A lone phenylalanine, set in an alanine-rich helix, marked the binding site on the target, the UPF0235 protein EPN97_10845 from Alphaproteobacteria. An 83-residue minibinder faced this site with two helices.

Target sequence: MPFKIHKQGVTVNVRLTPGARHDGIAGVVDAGDGKKALKISVRSPPEDGKANKELLALLAQEWGLPKSAFSLLSGDTNRQKVVLVAGDGQALFAQLAAWSASLD

Starting binder: DRPSSRISLREFMEALWLIIEQFVERLKDKGGDEEIERAVQMHLQNAKSEFRRASGNDGYISRAQLRSIFEAIKARMNRELEQ

The predicted pose of the binder on its target:
């Protein structure tokens, strides 16, 4: 599962493909060592944080959560990223886990 | 058995979310975050397996099947919380 409960909310492991032909969430993929990540494509190029900005907006829209709840914990210049979703971590985990189970 | 009463995996998981959320609310006084994560993952995996078993090749279940699966999930959750 690409989600973990965090003191400030939930963390999301992401594998980002910037400069893609279209935006989208491709599903859950293996990220090595038994870890899972959301494979996500954005059209924005990686320069000046544009791809990061588009990533956070896409997730906020997908989950119906305010964009202000989303921040990047790690991977600012790396395609392997950790996103923080601020809020009630246990409730957010239940929401996102159920959402990810529906992807298959 | 009417086509308009057929429930997809997505619709099933959307309906299941409220049950999972209530379970997490009850579990958080009894365990830590890792226990909650493990328990939620196990219940979702079991629920998805039951959906696939009931839907077969069709990929859909009836409202009666959904109710039966949800009652079994709730019963399992209640037994877990009593321990």
């Amino acid at each position: 599962m690409p989600f973990k409960i965090h003191k400030q909310g939930v963390t999301v492991n992401v594998r980002l493909t910037p400069g893609a032909r279209h935006d989208g969430i491709a599903g859950v993929v293996d990220a090595g060592d038994g870890k899972k990540a959301l494979k996500i494509s954005v059209r924005s190029p990686p320069e000046d944080g544009k791809a990061n900005k588009e990533l956070l907006a896409l997730l906020a829209q997908e989950w119906g959560l305010p964009k202000s709840a989303f921040s990047l914990l790690s991977g600012d210049t790396n395609r392997q990223k950790v996103v923080l979703v601020a809020g009630d971590g246990q409730a957010l985990f239940a929401q996102l886990a159920a959402w990810s189970a529906s992807l298959d | 058995d009417r086509p308009s009463s057929r429930i997809s995996l997505r619709e099933f998981m959307e309906a299941l979310w409220l049950i999972i959320e209530q379970f997490v609310e009850r579990l958080k006084d009894k365990g830590g975050d890792e226990e909650i994560e493990r328990a939620v993952q196990m219940h979702l995996q079991n629920a998805k397996s039951e959906f696939r078993r009931a839907s077969g090749n069709d990929g859909y279940i009836s409202r009666a099947q959904l109710r039966s699966i949800f009652e079994a999930i709730k019963a399992r959750m209640n037994r877990e919380l009593e321990q």

All structures and changes in binding were computed, not measured in the laboratory. Mutations were always made in the binder, beginning from the running best, which at first was the starting design.

## Design 1

Glutamate 37 to aspartate was paired with arginine 52 to methionine. Glu37 had hydrogen-bonded to the backbone of target Ile5 and rested against Ile5 and Phe93, while Arg52 grazed target Asp104. In short, predicted binding was far worse. No reliable complex emerged, so contacts could not explain the loss.

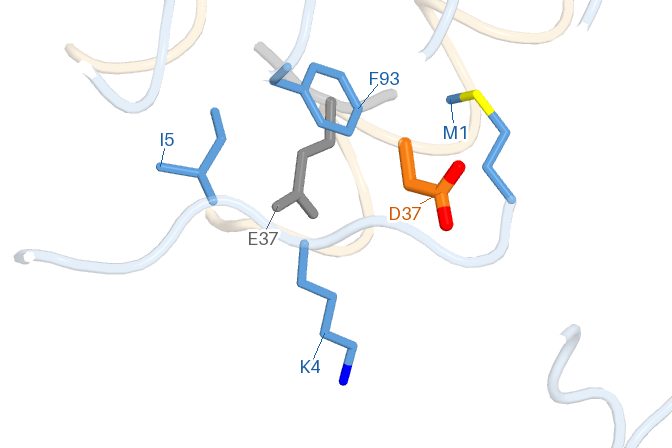
Glutamate 37 to aspartate, with the old side chain gray, the new one orange, and target Met1, Lys4, Ile5 and Phe93 blue. Throughout, dashed lines are the polar contacts of just the one model drawn; the text counts only contacts that most of the models share.

## Design 2

Isoleucine 36 to valine shortened a residue touching target Ile5 and Gln90, and lysine 48 to serine replaced a hydrogen-bond donor to the backbone of target Ala101. Predicted affinity was lower than that of the running best. Val36 kept both contacts, but Ser48 had no stable partner, making the lost bond the likelier cause.

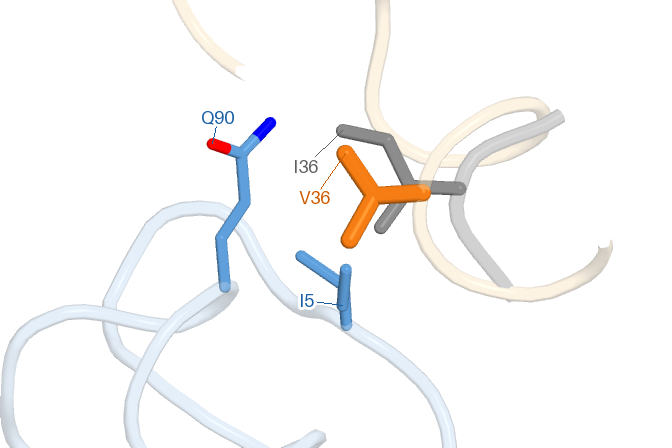
Isoleucine 36 to valine, beside target Ile5 and Gln90.

## Design 3

The mutations were methionine 13 to phenylalanine, lysine 28 to alanine and glutamine 41 to valine. On the target, Met13 had touched Ala101 and Ser102, Lys28 had met Gln90, and Gln41 had met Met1. The predicted affinity exceeded that of the starting design, and this became the running best. Phe13 and Val41 kept the same partners, while Ala28 only brushed Gln90. An aromatic ring may cover small target side chains well, though no mutation was tested alone.

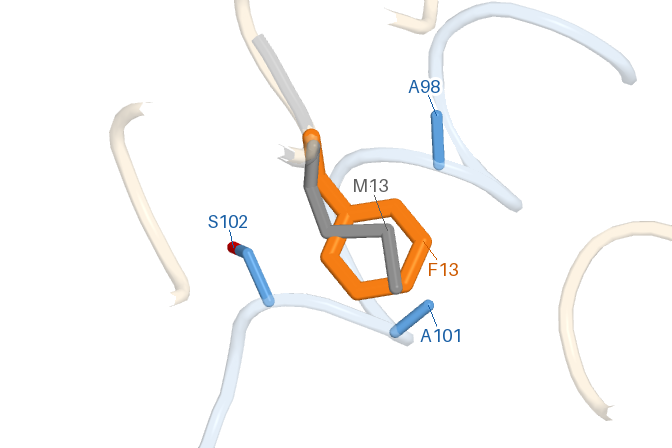
Methionine 13 to phenylalanine, with target Ala98, Ala101 and Ser102.

## Design 4

This design combined leucine 9 to isoleucine, phenylalanine 13 to methionine, glutamate 21 to lysine and glutamate 37 to aspartate. Leu9 and Phe13 had shared target Ser102, Glu21 had grazed target Ala91 and Ala94, and Glu37 had lain against target Lys4, Ile5 and Phe93. Following these mutations, the binder was predicted to bind far less tightly. Lys21 met Ala91, but Ile9 lost contact, Met13 left target Ala101, and Asp37 lacked the backbone bond, probably being too short.

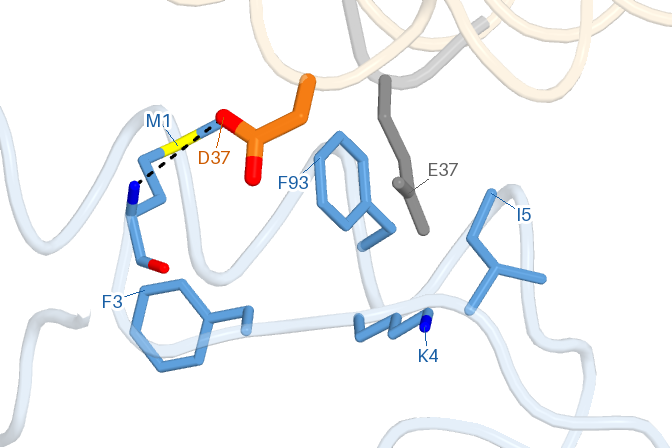
Glutamate 37 to aspartate, among target Met1, Phe3, Lys4, Ile5 and Phe93.

## Design 5

Phenylalanine 13 to histidine changed the ring over target Ala101 and Ser102, and glutamate 37 to leucine replaced the group bonded to target Ile5. With both aboard, the binder's affinity was expected to fall steeply. The complex could not be modelled with confidence, although a leucine side chain cannot supply glutamate's hydrogen bond.

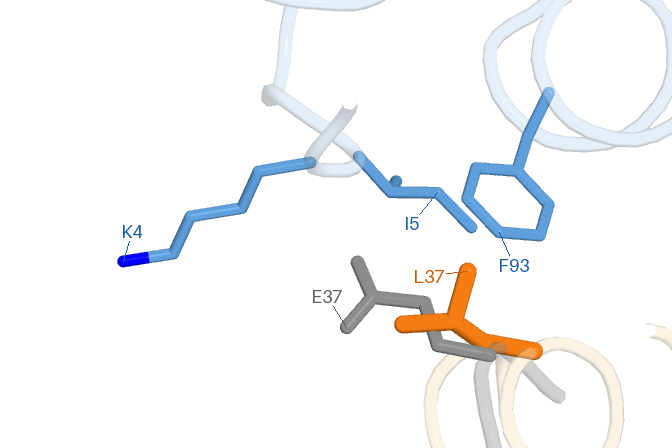
Glutamate 37 to leucine, near target Lys4, Ile5 and Phe93.

## Design 6

Phenylalanine 13 to leucine came with aspartate 33 to asparagine and glutamate 37 to arginine. Phe13 had covered target Ala101 and Ser102, while Asp33 and Glu37 had hydrogen-bonded to target Gln90 and Ile5, respectively. The predicted verdict was much worse. The binder's placement was too uncertain to reveal why.

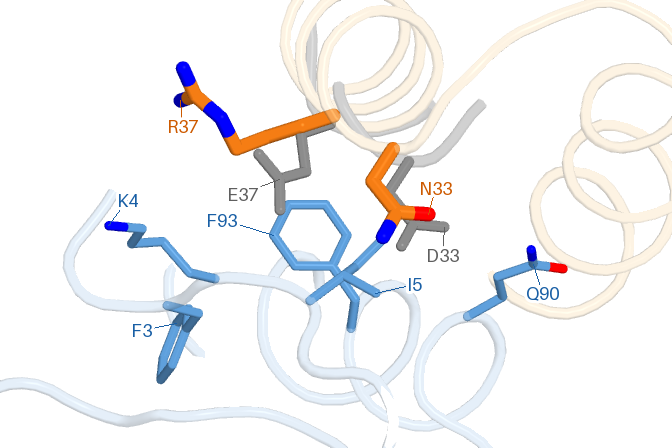
Glutamate 37 to arginine and aspartate 33 to asparagine, around target Ile5, Gln90 and Phe93.

## Design 7

Leucine 9 to alanine, aspartate 33 to alanine and glutamate 37 to threonine altered partners of target Ser102, Gln90 and Ile5, respectively. The variant's computed affinity was lower than that of the running best. Ala9 lost contact, while Ala33 still touched Ile5 and Thr37 touched target Phe93, neither with a hydrogen bond. Binder Lys48 also lost its bond to target Ala101, so missing polar anchors plausibly contributed.

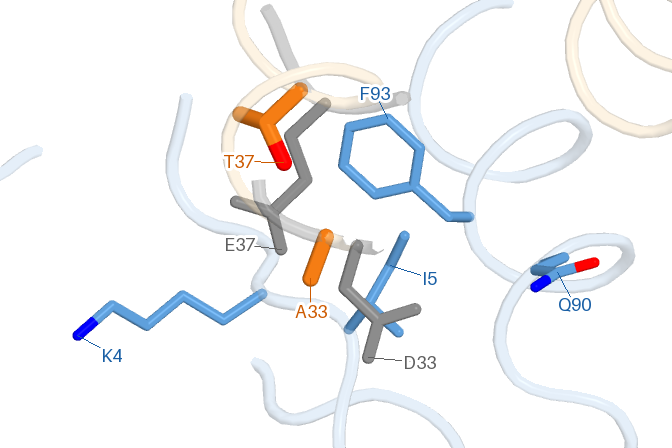
Glutamate 37 to threonine and aspartate 33 to alanine, with target Lys4, Ile5, Gln90 and Phe93.

## Design 8

Phenylalanine 13 to methionine and glutamate 21 to leucine changed residues facing the target helix, near Ala101 and Ala91. Glutamate 37 to arginine and valine 41 to isoleucine changed partners of target Ile5 and Met1. The modelled affinity trailed that of the running best by a wide margin. Met13, Leu21 and Ile41 kept or added packing, but Arg37 retained only target Phe93. The lost Ile5 bond, and perhaps a positive charge near target Lys4, offered the likeliest explanation.

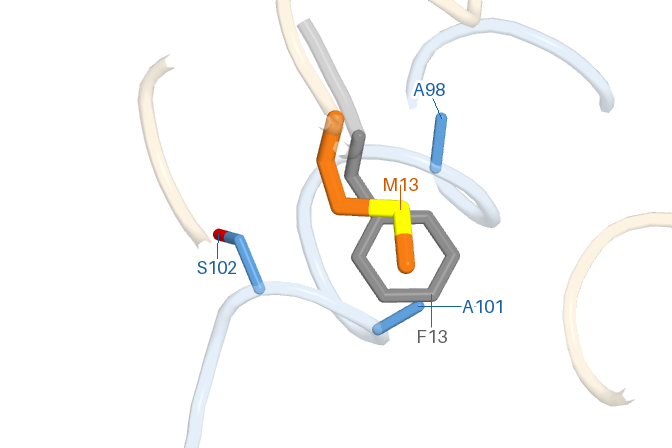
Phenylalanine 13 to methionine, beside target Ala98, Ala101 and Ser102.

## Design 9

Leucine 9 to tyrosine was paired with lysine 48 to valine. Leu9 had touched target Ser102, and Lys48 had bonded to the backbones of target Ala101 and Leu103. After these mutations, binding was predicted to be far weaker. Tyr9 bonded to the Ala101 backbone and met target Ser102 and Asp104, but apparently could not compensate for Val48 falling out of contact.

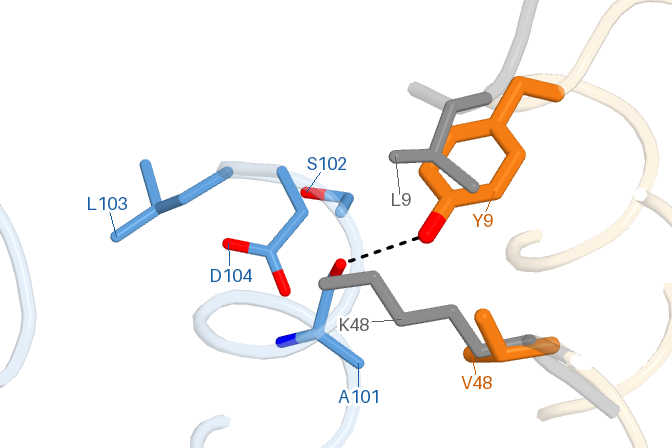
Leucine 9 to tyrosine and lysine 48 to valine, along target Ala101 through Asp104.

## Design 10

Tryptophan 17 to alanine removed a ring lying against target Gln95, and glutamate 21 to alanine removed a charge skirting target Ala91 and Ala94. Carrying both, the binder was expected to gain affinity, and it became the running best. Ala17 only brushed target Ala98, and Ala21 brushed Ala94. New contacts did not explain the gain; less bulk or charge may have eased the fit between helices.

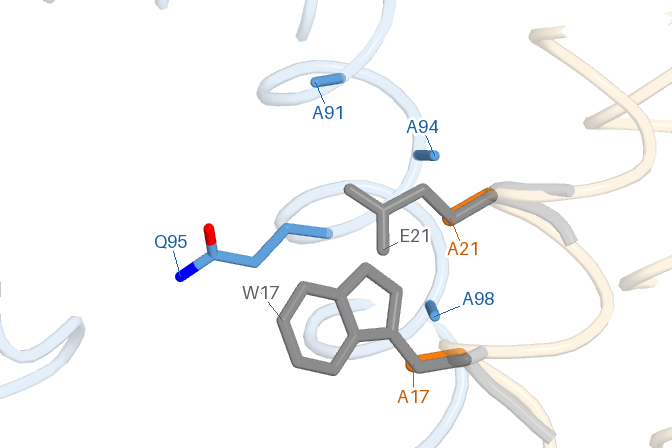
Tryptophan 17 to alanine and glutamate 21 to alanine, facing target Ala91, Ala94, Gln95 and Ala98.

## Design 11

Leucine 9 to glycine removed a side chain touching target Ser102, and lysine 48 to histidine replaced the donor to target Ala101 and Leu103. In a word, the prediction was worse. Gly9 made no lasting contact, and His48 bonded to target Asp104 instead, seemingly too little to offset the losses.

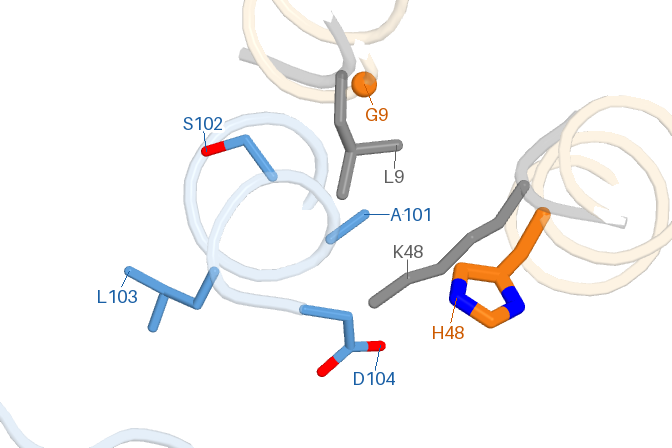
Lysine 48 to histidine and leucine 9 to glycine, near target Ala101 through Asp104.

## Design 12

The mutations were isoleucine 20 to leucine, leucine 44 to alanine and lysine 48 to leucine. Ile20 had met target Ala94, Leu44 had spanned target Ala97, Ala98 and Ala101, and Lys48 had bonded to the target backbone. Predicted affinity was far lower than for the running best. All three replacements made only glancing contact. Because the target's alanines project so little, the binder probably had to supply the reach here.

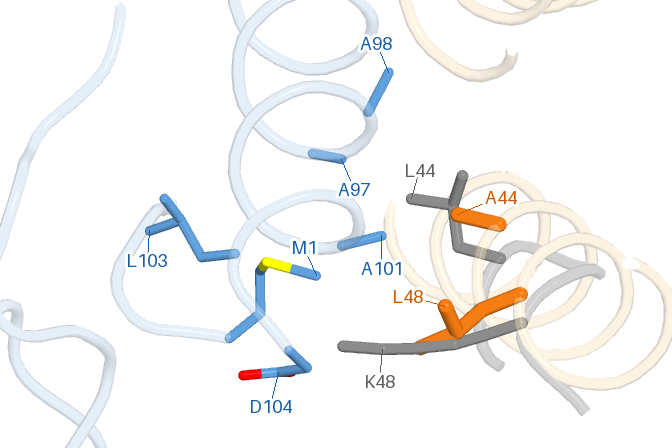
Leucine 44 to alanine and lysine 48 to leucine, with target Ala97, Ala98, Ala101 and Leu103.

## Design 13

Leucine 9 to glutamine and leucine 44 to valine altered packing at target Ser102 and the alanine patch, while aspartate 33 to glutamate and glutamate 37 to glycine altered the hydrogen-bond partners of target Gln90 and Ile5. The resulting computed affinity lagged far behind the running best. Gln9 bonded to the Ser102 backbone, but Glu33 and Gly37 made no hydrogen bonds to the target, and Val44 kept only target Ala101. Charge alone seemed insufficient at position 33.

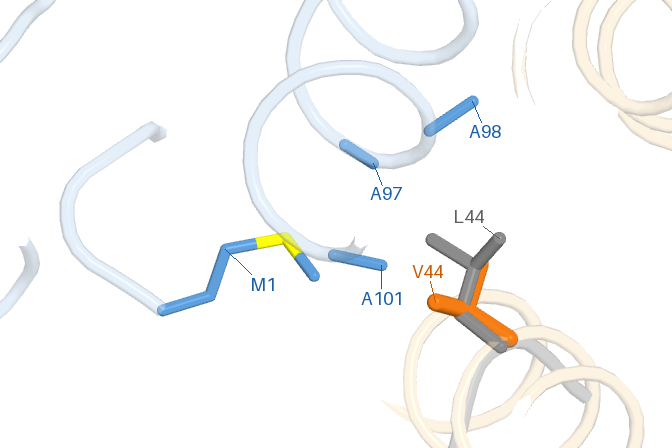
Leucine 44 to valine, beside target Met1, Ala97, Ala98 and Ala101.

## Design 14

Leucine 9 to isoleucine and arginine 52 to lysine changed residues that had touched target Ser102 and grazed target Asp104, respectively. Following these mutations, the binder was predicted to bind about as tightly as the running best, which was retained. Ile9 skimmed target Ala101 and Ser102, and Lys52 had no stable partner, suggesting that these positions tolerated conservative changes.

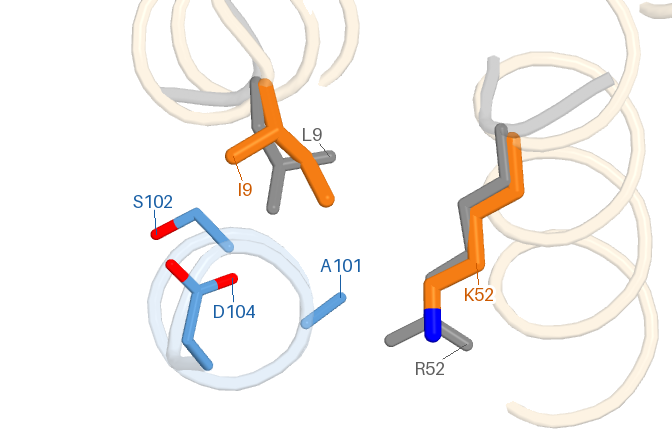
Leucine 9 to isoleucine and arginine 52 to lysine, near target Ala101, Ser102 and Asp104.

## Design 15

Alanine 28 to glutamine, glutamate 37 to leucine and leucine 44 to methionine changed residues that had respectively brushed target Gln90, bonded to target Ile5 and covered the alanine patch. With these mutations, affinity was expected to drop sharply. Gln28 bonded to Gln90, Leu37 met target Met1 and Phe93, and Met44 met target Met1 and Ala97. However, binder positions 33, 36 and 37 all left Ile5, and Asp33 lost its Gln90 bond, probably outweighing the gains.

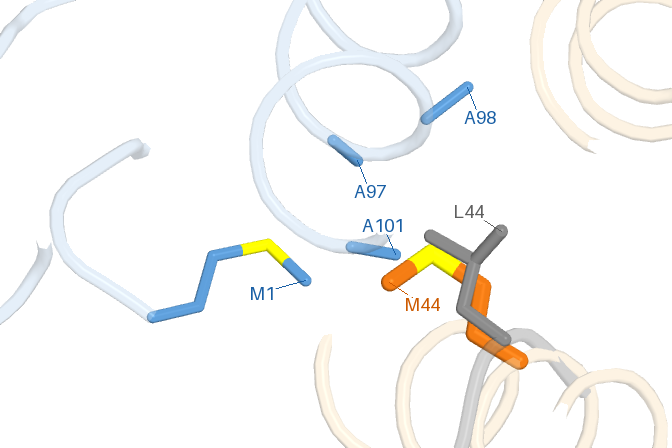
Leucine 44 to methionine, with target Met1, Ala97, Ala98 and Ala101.

## Design 16

Leucine 9 to glutamate, arginine 10 to isoleucine and phenylalanine 13 to tyrosine changed the neighbours of target Ser102, alongside leucine 44 to methionine over the alanine patch. Put briefly, predicted binding was far worse. Tyr13 kept the ring's contacts, but Glu9 and Ile10 disengaged and Met44 missed target Ala101. Bonds from Asp33 to target Gln90 and Lys48 to target Leu103 also vanished, suggesting a wider shift.

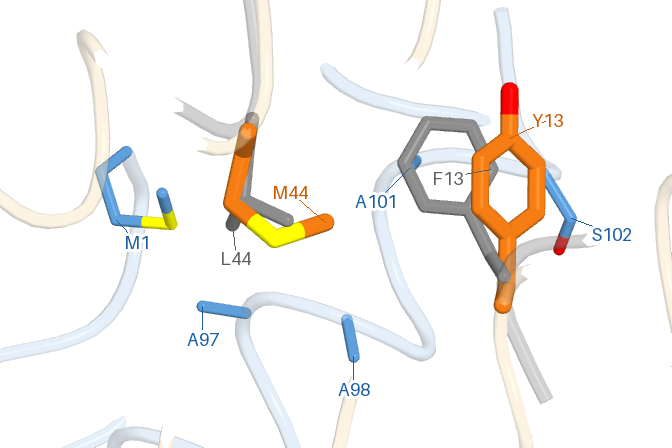
Leucine 44 to methionine and phenylalanine 13 to tyrosine, facing target Ala97, Ala98, Ala101 and Ser102.

## Design 17

Alanine 28 to phenylalanine accompanied aspartate 33 to alanine. Ala28 had grazed target Gln90, while Asp33 had bonded to it and touched target Ile5. Modelled affinity was lower than that of the running best. Phe28 leaned on Gln90 and Ala33 kept Ile5, but Gln90 lost its hydrogen bond and its contact with binder Ile36. Added packing apparently did not replace them.

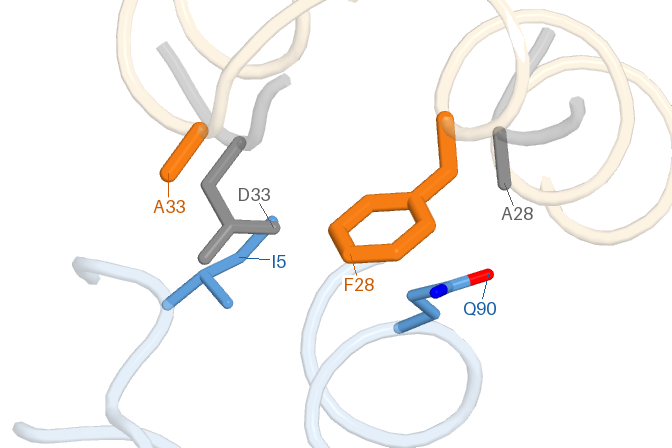
Aspartate 33 to alanine and alanine 28 to phenylalanine, beside target Ile5 and Gln90.

## Design 18

Valine 24 to alanine trimmed a residue against target Gln90. Aspartate 1 to serine, glycine 31 to alanine and asparagine 57 to arginine changed loop residues without stable target contacts. The predicted affinity surpassed that of the running best, and all four were kept. Ala24 still met Gln90, and the loop residues stayed clear. Phe13 gained target Ala98, and Ala21 gained target Ala91 and Gln95, although Ile36 left Gln90 and Lys48 released target Leu103. The smaller Ala24 may have let the helix settle closer, but loop effects could not be excluded.

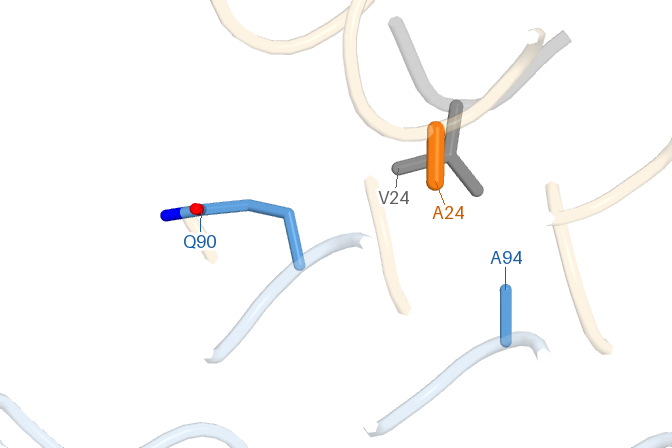
Valine 24 to alanine, with target Gln90 and Ala94.

## What the target wanted

Design 18 was the overall best, with predicted binding far better than at the start. It carried its own mutations and those of designs 3 and 10.

Final binder: SRPSSRISLREFFEALALIIAQFAERLADKAGDEEIERAVVMHLQNAKSEFRRASGRDGYISRAQLRSIFEAIKARMNRELEQ

Its confidently modelled interface also included a salt bridge from binder Arg10 to target Glu62, and a possible repulsion between binder Glu25 and target Asp88.

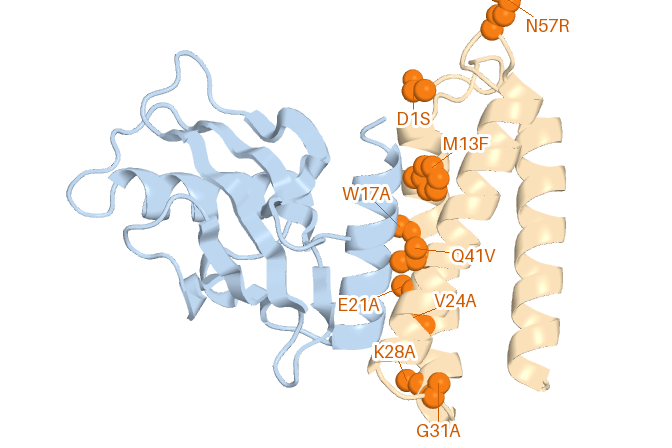
The final complex, with the target pale blue, the binder pale orange, and side chains that differ from the start as orange spheres.

The predictions favored a hydrophobic centre flanked by polar anchors. The binder's anchors were Asp33 for target Gln90, Glu37 for the backbone of target Ile5, and Lys48 for the backbone of target Ala101. Binder Phe13, Ile20 and Leu44 covered the target's alanines, while Ile36, Val40 and Val41 met target Ile5, Phe93 and Met1, respectively. Small side chains were favored at binder positions 17, 21, 24 and 28.

The predictions argued against shortening the anchors, exchanging them for hydrophobic groups, reversing the charge at position 37 or replacing Leu44. Every design that altered position 33, 37, 44 or 48 lost predicted affinity, although mutations always came in groups, so each residue's share remained an inference.